# Fitting a minibinder to the tyrosine-rich face of a DUF4123 protein

How can a small helical protein cover a surface that is both greasy and polar? The site considered here, on a DUF4123 domain-containing protein from Acinetobacter, mixes tyrosine, phenylalanine and leucine with charged side chains and exposed backbone. A binder has to shield the nonpolar parts from water without leaving buried polar groups unpaired.

Target sequence: MINTDHPYFFINSLLDSESAYSLSKYTYLPDSLSDDRIINTISGEDFSIDYVNSILKSLKEDQELAFHSLVKTKSRKIYHIPMIDFSTSRLDREVYYRLKNFIDYKILSDMTFYSTGNSFHAYSSKLLTHKEWLKFMGSLLLVNPSNSSLKIIDNRWIGHRIMSGFSSLRWSNNSGIYKTLPKKTTFNLL

Starting binder, 66 residues: MTAREAFEEALVAGERLSDAELRALFPDEDLFYLAKFFANVLRDNPADEIRQTIRRAFDEYDEATR

Modelled complex:
């Protein structure tokens, strides 16, 4: 059962009843280009908490659920929900300054952040066209400092997401690989 | 009372400012998005932490645009 700290509640606040959204069941394969995802498409009208809890219960032992960036409108236009998969252990002022310097503030200003145990996820409500999404994904590569071995953004995730043509972030904690469900958090800006 | 003081007091009071209200306080687009980000991430923080962070953010903005 997911609670109000789950990213579903951020996504629910921006659902359009006539748009189509995507989720997938997958097994984590970090070094494979193959992405054997079982894709589920759902309208905004039907995208309820009960639907999410039902699909979570249907996960096989080795599977996780991911939510996808892709939004198909009634007019069949394609948009993306901006997403970030972090690799840092802290959301602090240094991370904020890196994000501010490289990410369009229209996207950043609406972001909601989630702890994943070892790192973080983020979502923005600013829908992007496919071209804008590619530019955004490229800007995430620049957030990582050129002169540091520590990475703020998960570059492997960026690579996989661009090659697949959509962003995705984990919504479950089922397979035993991960520490926790994503849980709403914020920056330490003191 | 200045726009920045009104904004700070609204956040300390726990008010949720709409985009229209933020645009009225900050017609400048850069300040609007700056204010929107901090309103989003500072919600429910203690008053003194909100004030310190907001004042620092505006001071940094002023220094960068000098």
């Amino acid at each position: 059962m997911i609670n109000t700290d789950h990213p579903y509640f951020f996504i629910n606040s921006l659902l359009d009843s006539e748009s189509a959204y995507s989720l997938s069941k997958y097994t984590y394969l970090p070094d494979s280009l193959s992405d054997d995802r079982i894709i589920n498409t759902i309208s905004g009208e039907d995208f309820s908490i009960d639907y999410v809890n039902s699909i979570l219960k249907s996960l096989k032992e080795d599977q996780e659920l991911a939510f996808h960036s892709l939004v198909k409108t009634k007019s069949r236009k394609i948009y993306h929900i901006p997403m970030i998969d972090f690799s840092t252990s802290r959301l602090d002022r240094e991370v904020y300054y890196r994000l501010k310097n490289f990410i369009d503030y229209k996207i950043l200003s609406d972001m909601t952040f989630y702890s994943t145990g070892n790192s973080f996820h983020a979502y923005s409500s600013k829908l992007l066209t496919h071209k804008e999404w590619l530019k955004f994904m490229g800007s995430l590569l620049l957030v990582n400092p050129s002169n540091s071995s520590l990475k703020i953004i998960d570059n492997r995730w960026i690579g996989h997401r661009i090659m697949s043509g959509f962003s995705s972030l984990r919504w479950s904690n089922n397979s035993g690989i991960y520490k926790t469900l994503p849980k709403k958090t914020t920056f330490n800006l003191l | 009372m200045t726009a920045r003081e009104a904004f700070e007091e609204a956040l300390v009071a726990g008010e949720r400012l709409s985009d229209a209200e933020l645009r009225a306080l900050f017609p400048d687009e850069d300040l609007f998005y700056l204010a929107k980000f901090f309103a989003n991430v500072l919600r429910d923080n203690p008053a003194d932490e909100i004030r310190q962070t907001i004042r620092r953010a505006f001071d940094e903005y002023d220094e960068a645009t000098r």

All structures and effects on binding described here are a prediction model's estimates, and none was measured.

At the start, the binder's helix 3 lay against target Y96, Y105, K106 and S109, while helix 4 met R93, Y97, L189 and L190. Each design was made from the best one so far, called the reference, and compared with it. Edits always name binder residues.

## Design 1: K36R and N40Q

K36R with N40Q sharply reduced predicted binding. K36 had formed a salt bridge with target D110, and N40 a hydrogen bond to the backbone of M111. Both replacements keep similar chemistry but reach farther, which may have spoiled the geometry. The model could not place this variant reliably, and neither edit was kept.

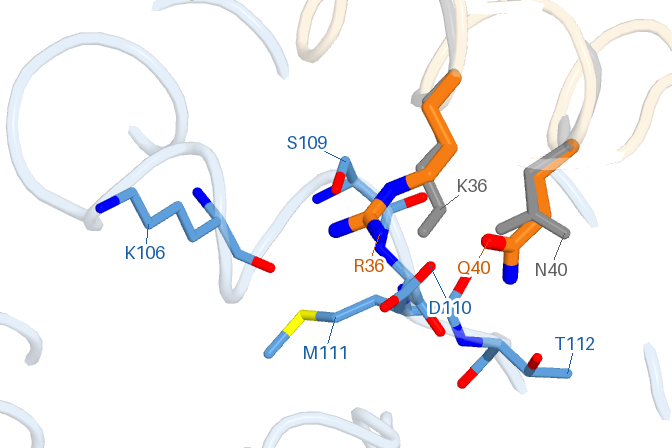
K36R and N40Q are overlaid on the earlier pose near target S109, D110 and M111, with old side chains gray, new ones orange and target residues blue. Throughout, dashed lines are the polar contacts of just the one model drawn; a bond that most other predictions lack is treated as absent in the text.

## Design 2: E21D

With E21D, predicted binding was essentially unchanged. Neither side chain made steady contact with the target from this helix 2 position, and both carry the same charge. The starting binder remained the reference.

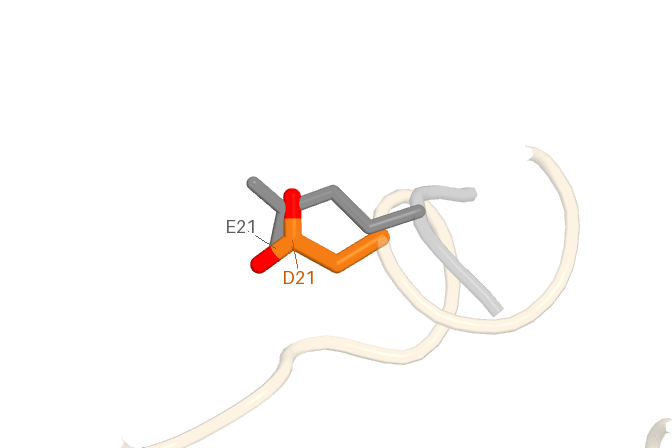
E21D is shown with no target residue near enough to draw.

## Design 3: Y33Q and E60F

The modelled interaction became much weaker with Y33Q and E60F. On helix 3, Y33 had rested against target Y105 and K106; on helix 4, E60 had hydrogen-bonded to Y97. Losing either the ring or the polar partner could have been costly, but no dependable pose emerged to tell which. Both edits were dropped.

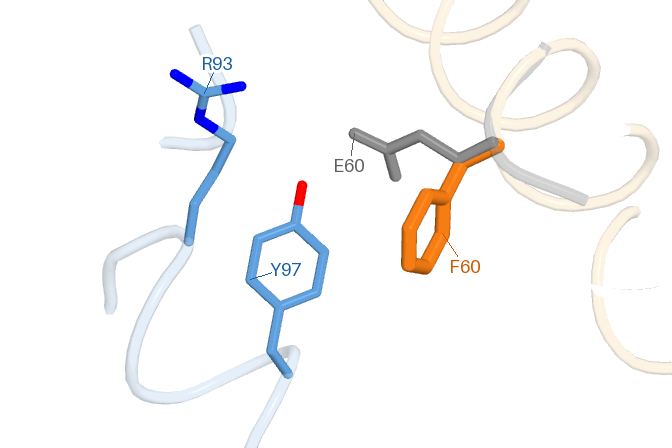
E60F is overlaid on the earlier pose beside target R93 and Y97.

## Design 4: Y33H and F38N

Y33H and F38N together improved predicted binding. Histidine preserved the tyrosine's contacts with target Y105 and K106 and added a hydrogen bond to S109. F38 had touched target Y96 and L189, whereas N38 gave up L189 and hydrogen-bonded to Y96.

The binder also shifted, bringing its V41 against target Y96 and F187 and breaking the salt bridge from its K36 to D110. Smaller side chains with polar partners plausibly allowed a better fit, though neither edit can be credited alone. This became the reference.

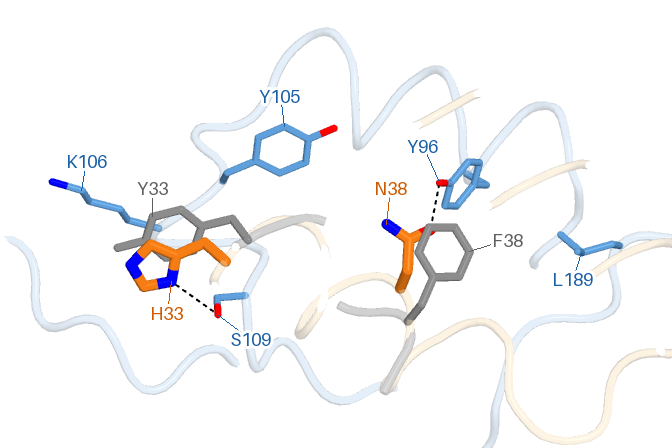
Y33H and F38N appear with target Y96, Y105, K106, S109 and L189.

## Design 5: E15Q and T53V

Adding E15Q and T53V made the modelled interaction stronger. Loop position 15 had no steady target contact before or after. On helix 4, valine retained threonine's contacts with target Y96 and L189 but could not keep its hydrogen bond to R93, which paired with binder Q52 instead. Binder R56 lost a hydrogen bond to target Y97.

Valine resembles threonine with a methyl in place of the hydroxyl, so it probably suited these nonpolar neighbours, although the charge removed by E15Q may also have mattered. Both edits were carried forward.

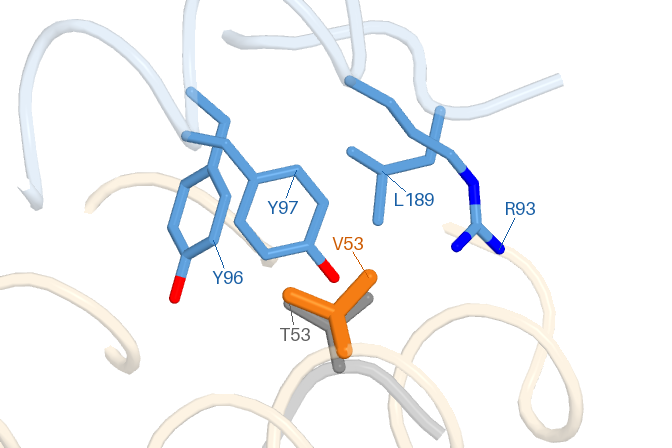
T53V is shown among target R93, Y96, Y97 and L189.

## Design 6: E29M and F37Y

Predicted binding fell steeply with E29M and F37Y. On helix 3, E29 had made a salt bridge with target K106, and F37 had nestled against Y96 and L108. Methionine cannot form that bridge, and tyrosine may have pushed a hydroxyl into a greasy space. The variant's placement was too uncertain to check either idea, and the reference stood.

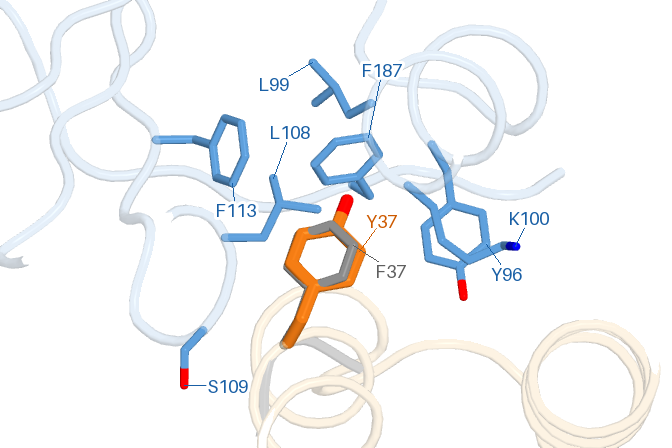
F37Y is overlaid on the earlier pose among target Y96, L108, F113 and their neighbours.

## Design 7: D30M

D30M alone greatly improved predicted binding. The helix 3 aspartate had only grazed target Y105, while methionine settled against it. A flexible nonpolar chain can cover an aromatic ring without the cost of stripping water from a carboxylate, which likely explains the gain.

Elsewhere, binder V53 gained contact with target R93 and Y97, and binder N40 moved its hydrogen bond from the backbone of M111 to that of S109. This became the new reference.

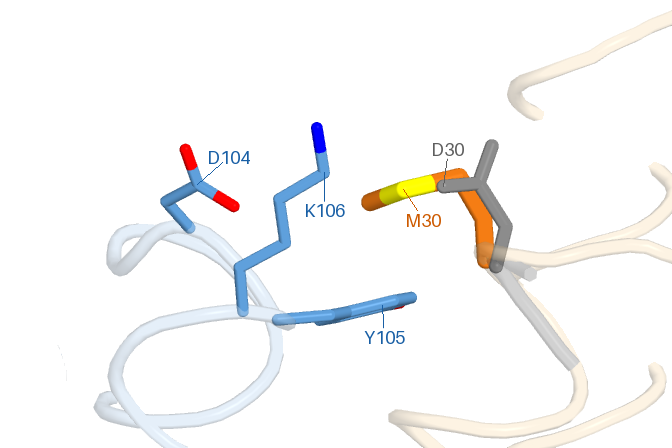
D30M appears beside target D104, Y105 and K106.

## Design 8: N45S and P46Q

N45S and P46Q left the modelled interaction far weaker. In the loop between helices 3 and 4, N45 had hydrogen-bonded to the backbone of target F187 and L189, and P46 had leaned on L190. Serine may be too short for those bonds, and glutamine lacks proline's rigidity. No trustworthy pose was found, and the pair was discarded.

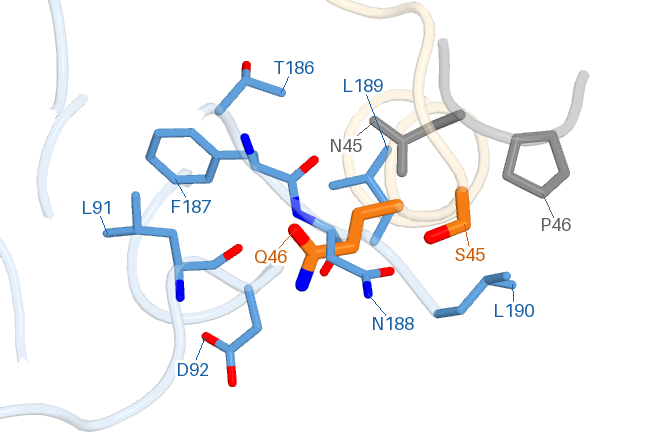
N45S and P46Q are overlaid on the earlier pose along target T186 to L190.

## Design 9: F37L

F37L caused a large drop in predicted binding. Phenylalanine had reached target Y96, L108 and F113, but leucine touched only Y96 and S109. The binder shifted, and its L34, V41 and L42 lost contact with K100, F113 and Y96, respectively. Being hydrophobic was apparently not enough without the ring's size and flat shape, so F37 stayed.

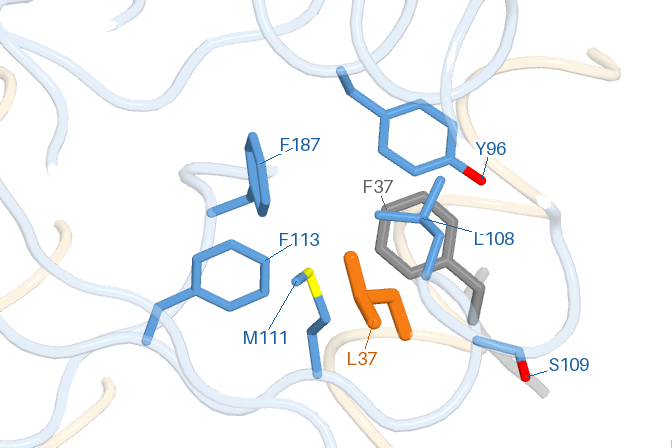
F37L is shown with target Y96, L108, S109, F113 and nearby residues.

## Design 10: H33Q

After H33Q, the modelled interaction was much weaker. Histidine had lain against target Y105 and K106 while hydrogen-bonding to S109; glutamine made no lasting contact. The pose moved, separating binder V53 from target R93 and Y97. Glutamine can also form hydrogen bonds, so the compact ring was probably what held this position in place. H33 was retained.

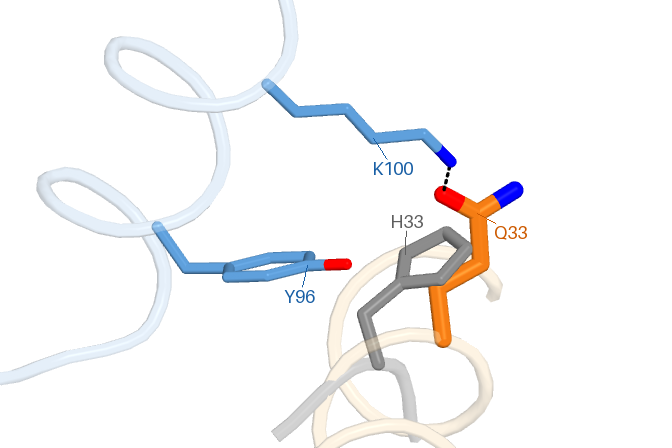
H33Q is shown with the old binder laid onto the new pose, alongside target Y96 and K100.

## Design 11: P46L and R56E

Combining P46L with R56E strongly reduced predicted binding. P46 had touched target L190, and R56 on helix 4 had lain against Y97. Leucine may have loosened the loop, while glutamate reversed a charge and shortened the chain beside the tyrosine. With no reliable pose, the cause remained unclear, and neither edit was adopted.

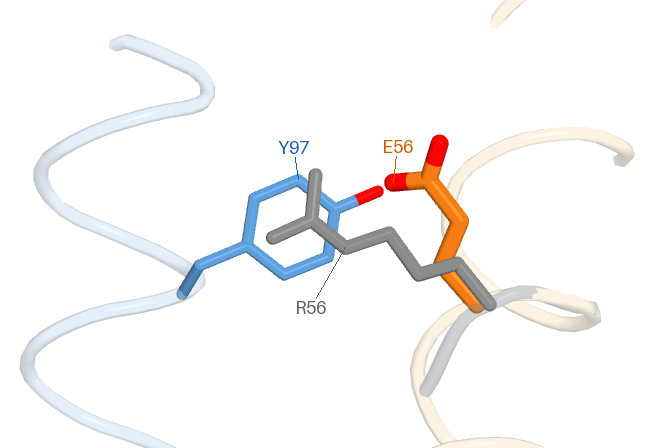
R56E is overlaid on the earlier pose next to target Y97.

## Design 12: N38H

Predicted binding was greatly reduced by N38H. Histidine kept asparagine's hydrogen bond to target Y96 and added contact with the Y96 and Y105 side chains. However, binder F37 lost touch with target F113, and binder L34 with K100. The bulkier ring may have nudged its neighbours out of place, so extra local contact need not mean a better interface. N38 stayed.

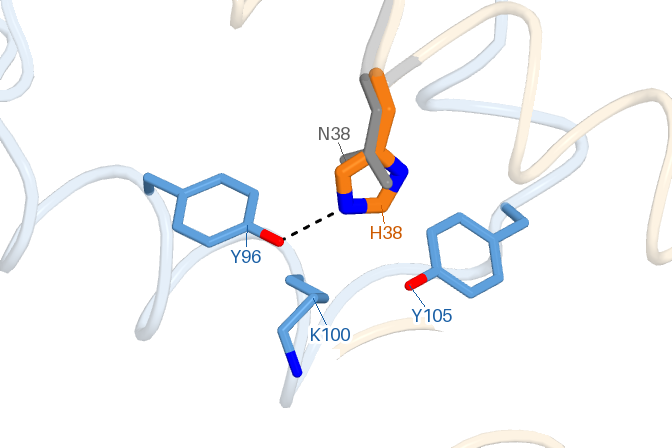
N38H appears with target Y96, K100 and Y105.

## Design 13: N45S and Y61I

The pair N45S and Y61I weakened the modelled interaction severely. The edits removed the amide that bonded to the backbone of target F187 and L189, and a helix 4 ring that met Y105. The binder could not be positioned with confidence. N45S also featured in design 8, which casts suspicion on it, but it was never tried alone. The reference was unchanged.

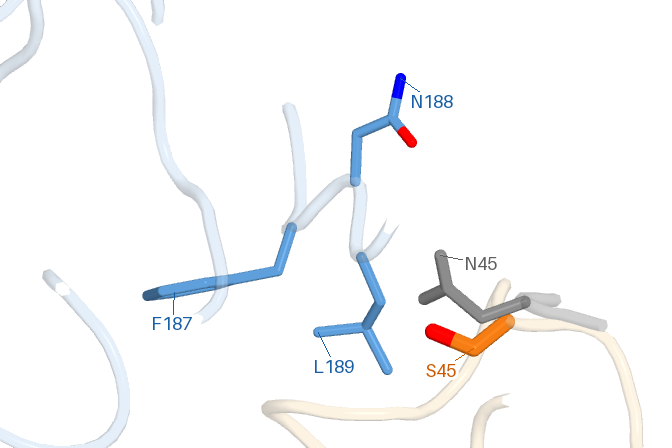
N45S is overlaid on the earlier pose by target F187, N188 and L189.

## Design 14: H33N and E60K

With H33N and E60K, predicted binding was far lower. Asparagine still touched target Y105 and S109 but lost histidine's K106 contact and its hydrogen bond to S109. E60 had formed a salt bridge with target K100, whereas lysine found no steady partner, perhaps through charge repulsion. The pose shifted, either edit could have been responsible, and both were set aside.

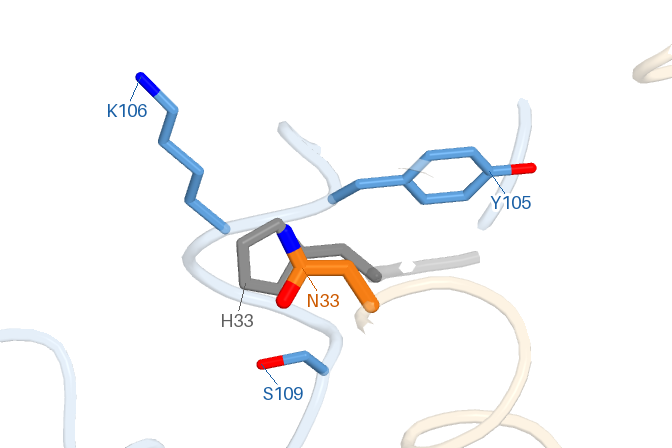
H33N is shown beside target Y105, K106 and S109.

## Design 15: A57I

A57I reduced predicted binding. Like alanine, isoleucine contacted target Y96 and K100 from helix 4, but nearby binder V53 lost R93 and Y97. The larger, branched side chain probably held the helix away from the surface. A57 was kept.

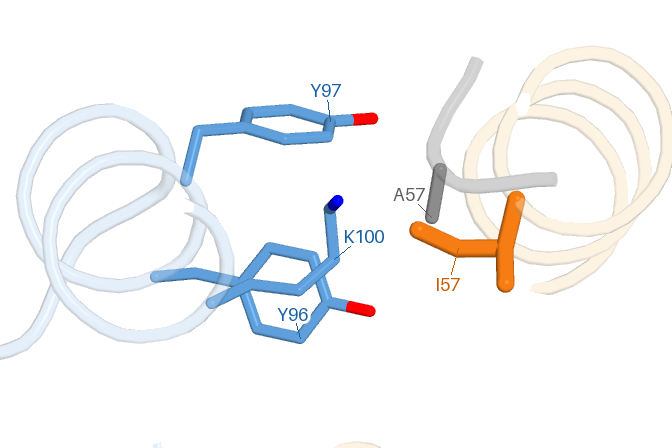
A57I appears with target Y96, Y97 and K100.

## The final binder

Design 7 was the best overall, carrying E15Q, D30M, Y33H, F38N and T53V. Its predicted binding was greatly improved over the start, and its interface was modelled with confidence.

Final sequence: MTAREAFEEALVAGQRLSDAELRALFPDEMLFHLAKFNANVLRDNPADEIRQVIRRAFDEYDEATR

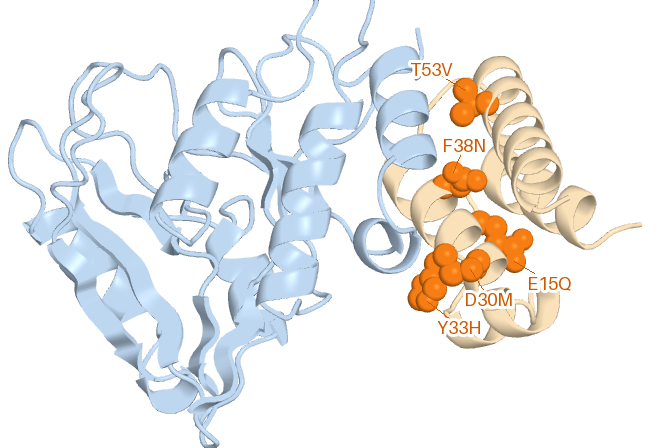
The final complex is shown with the target pale blue, the binder pale orange and the side chains that differ from the start as orange spheres.

## What this target wants

The predictions favor a closely fitted nonpolar centre around target Y96, made by binder F37, V41, L42, V53 and A57. Phenylalanine at 37 reached L108 and F113 where leucine did not, and position 57 did better small. At target Y105, they favor nonpolar cover from M30, alongside L34 and Y61.

Among polar positions, they favor histidine at 33, combining ring contact with a hydrogen bond to target S109, and a compact asparagine at 38 for the Y96 hydroxyl. Binder N40 and N45 bonded to target backbone, P46 met L190, and E60 paired with K100. These seem worth preserving, though they were changed only in pairs of edits.

The predictions argue against aspartate at 30, glutamine at 33, leucine at 37 and added bulk at 38 or 57. Even a chemically similar replacement was costly when it disturbed its neighbours' contacts.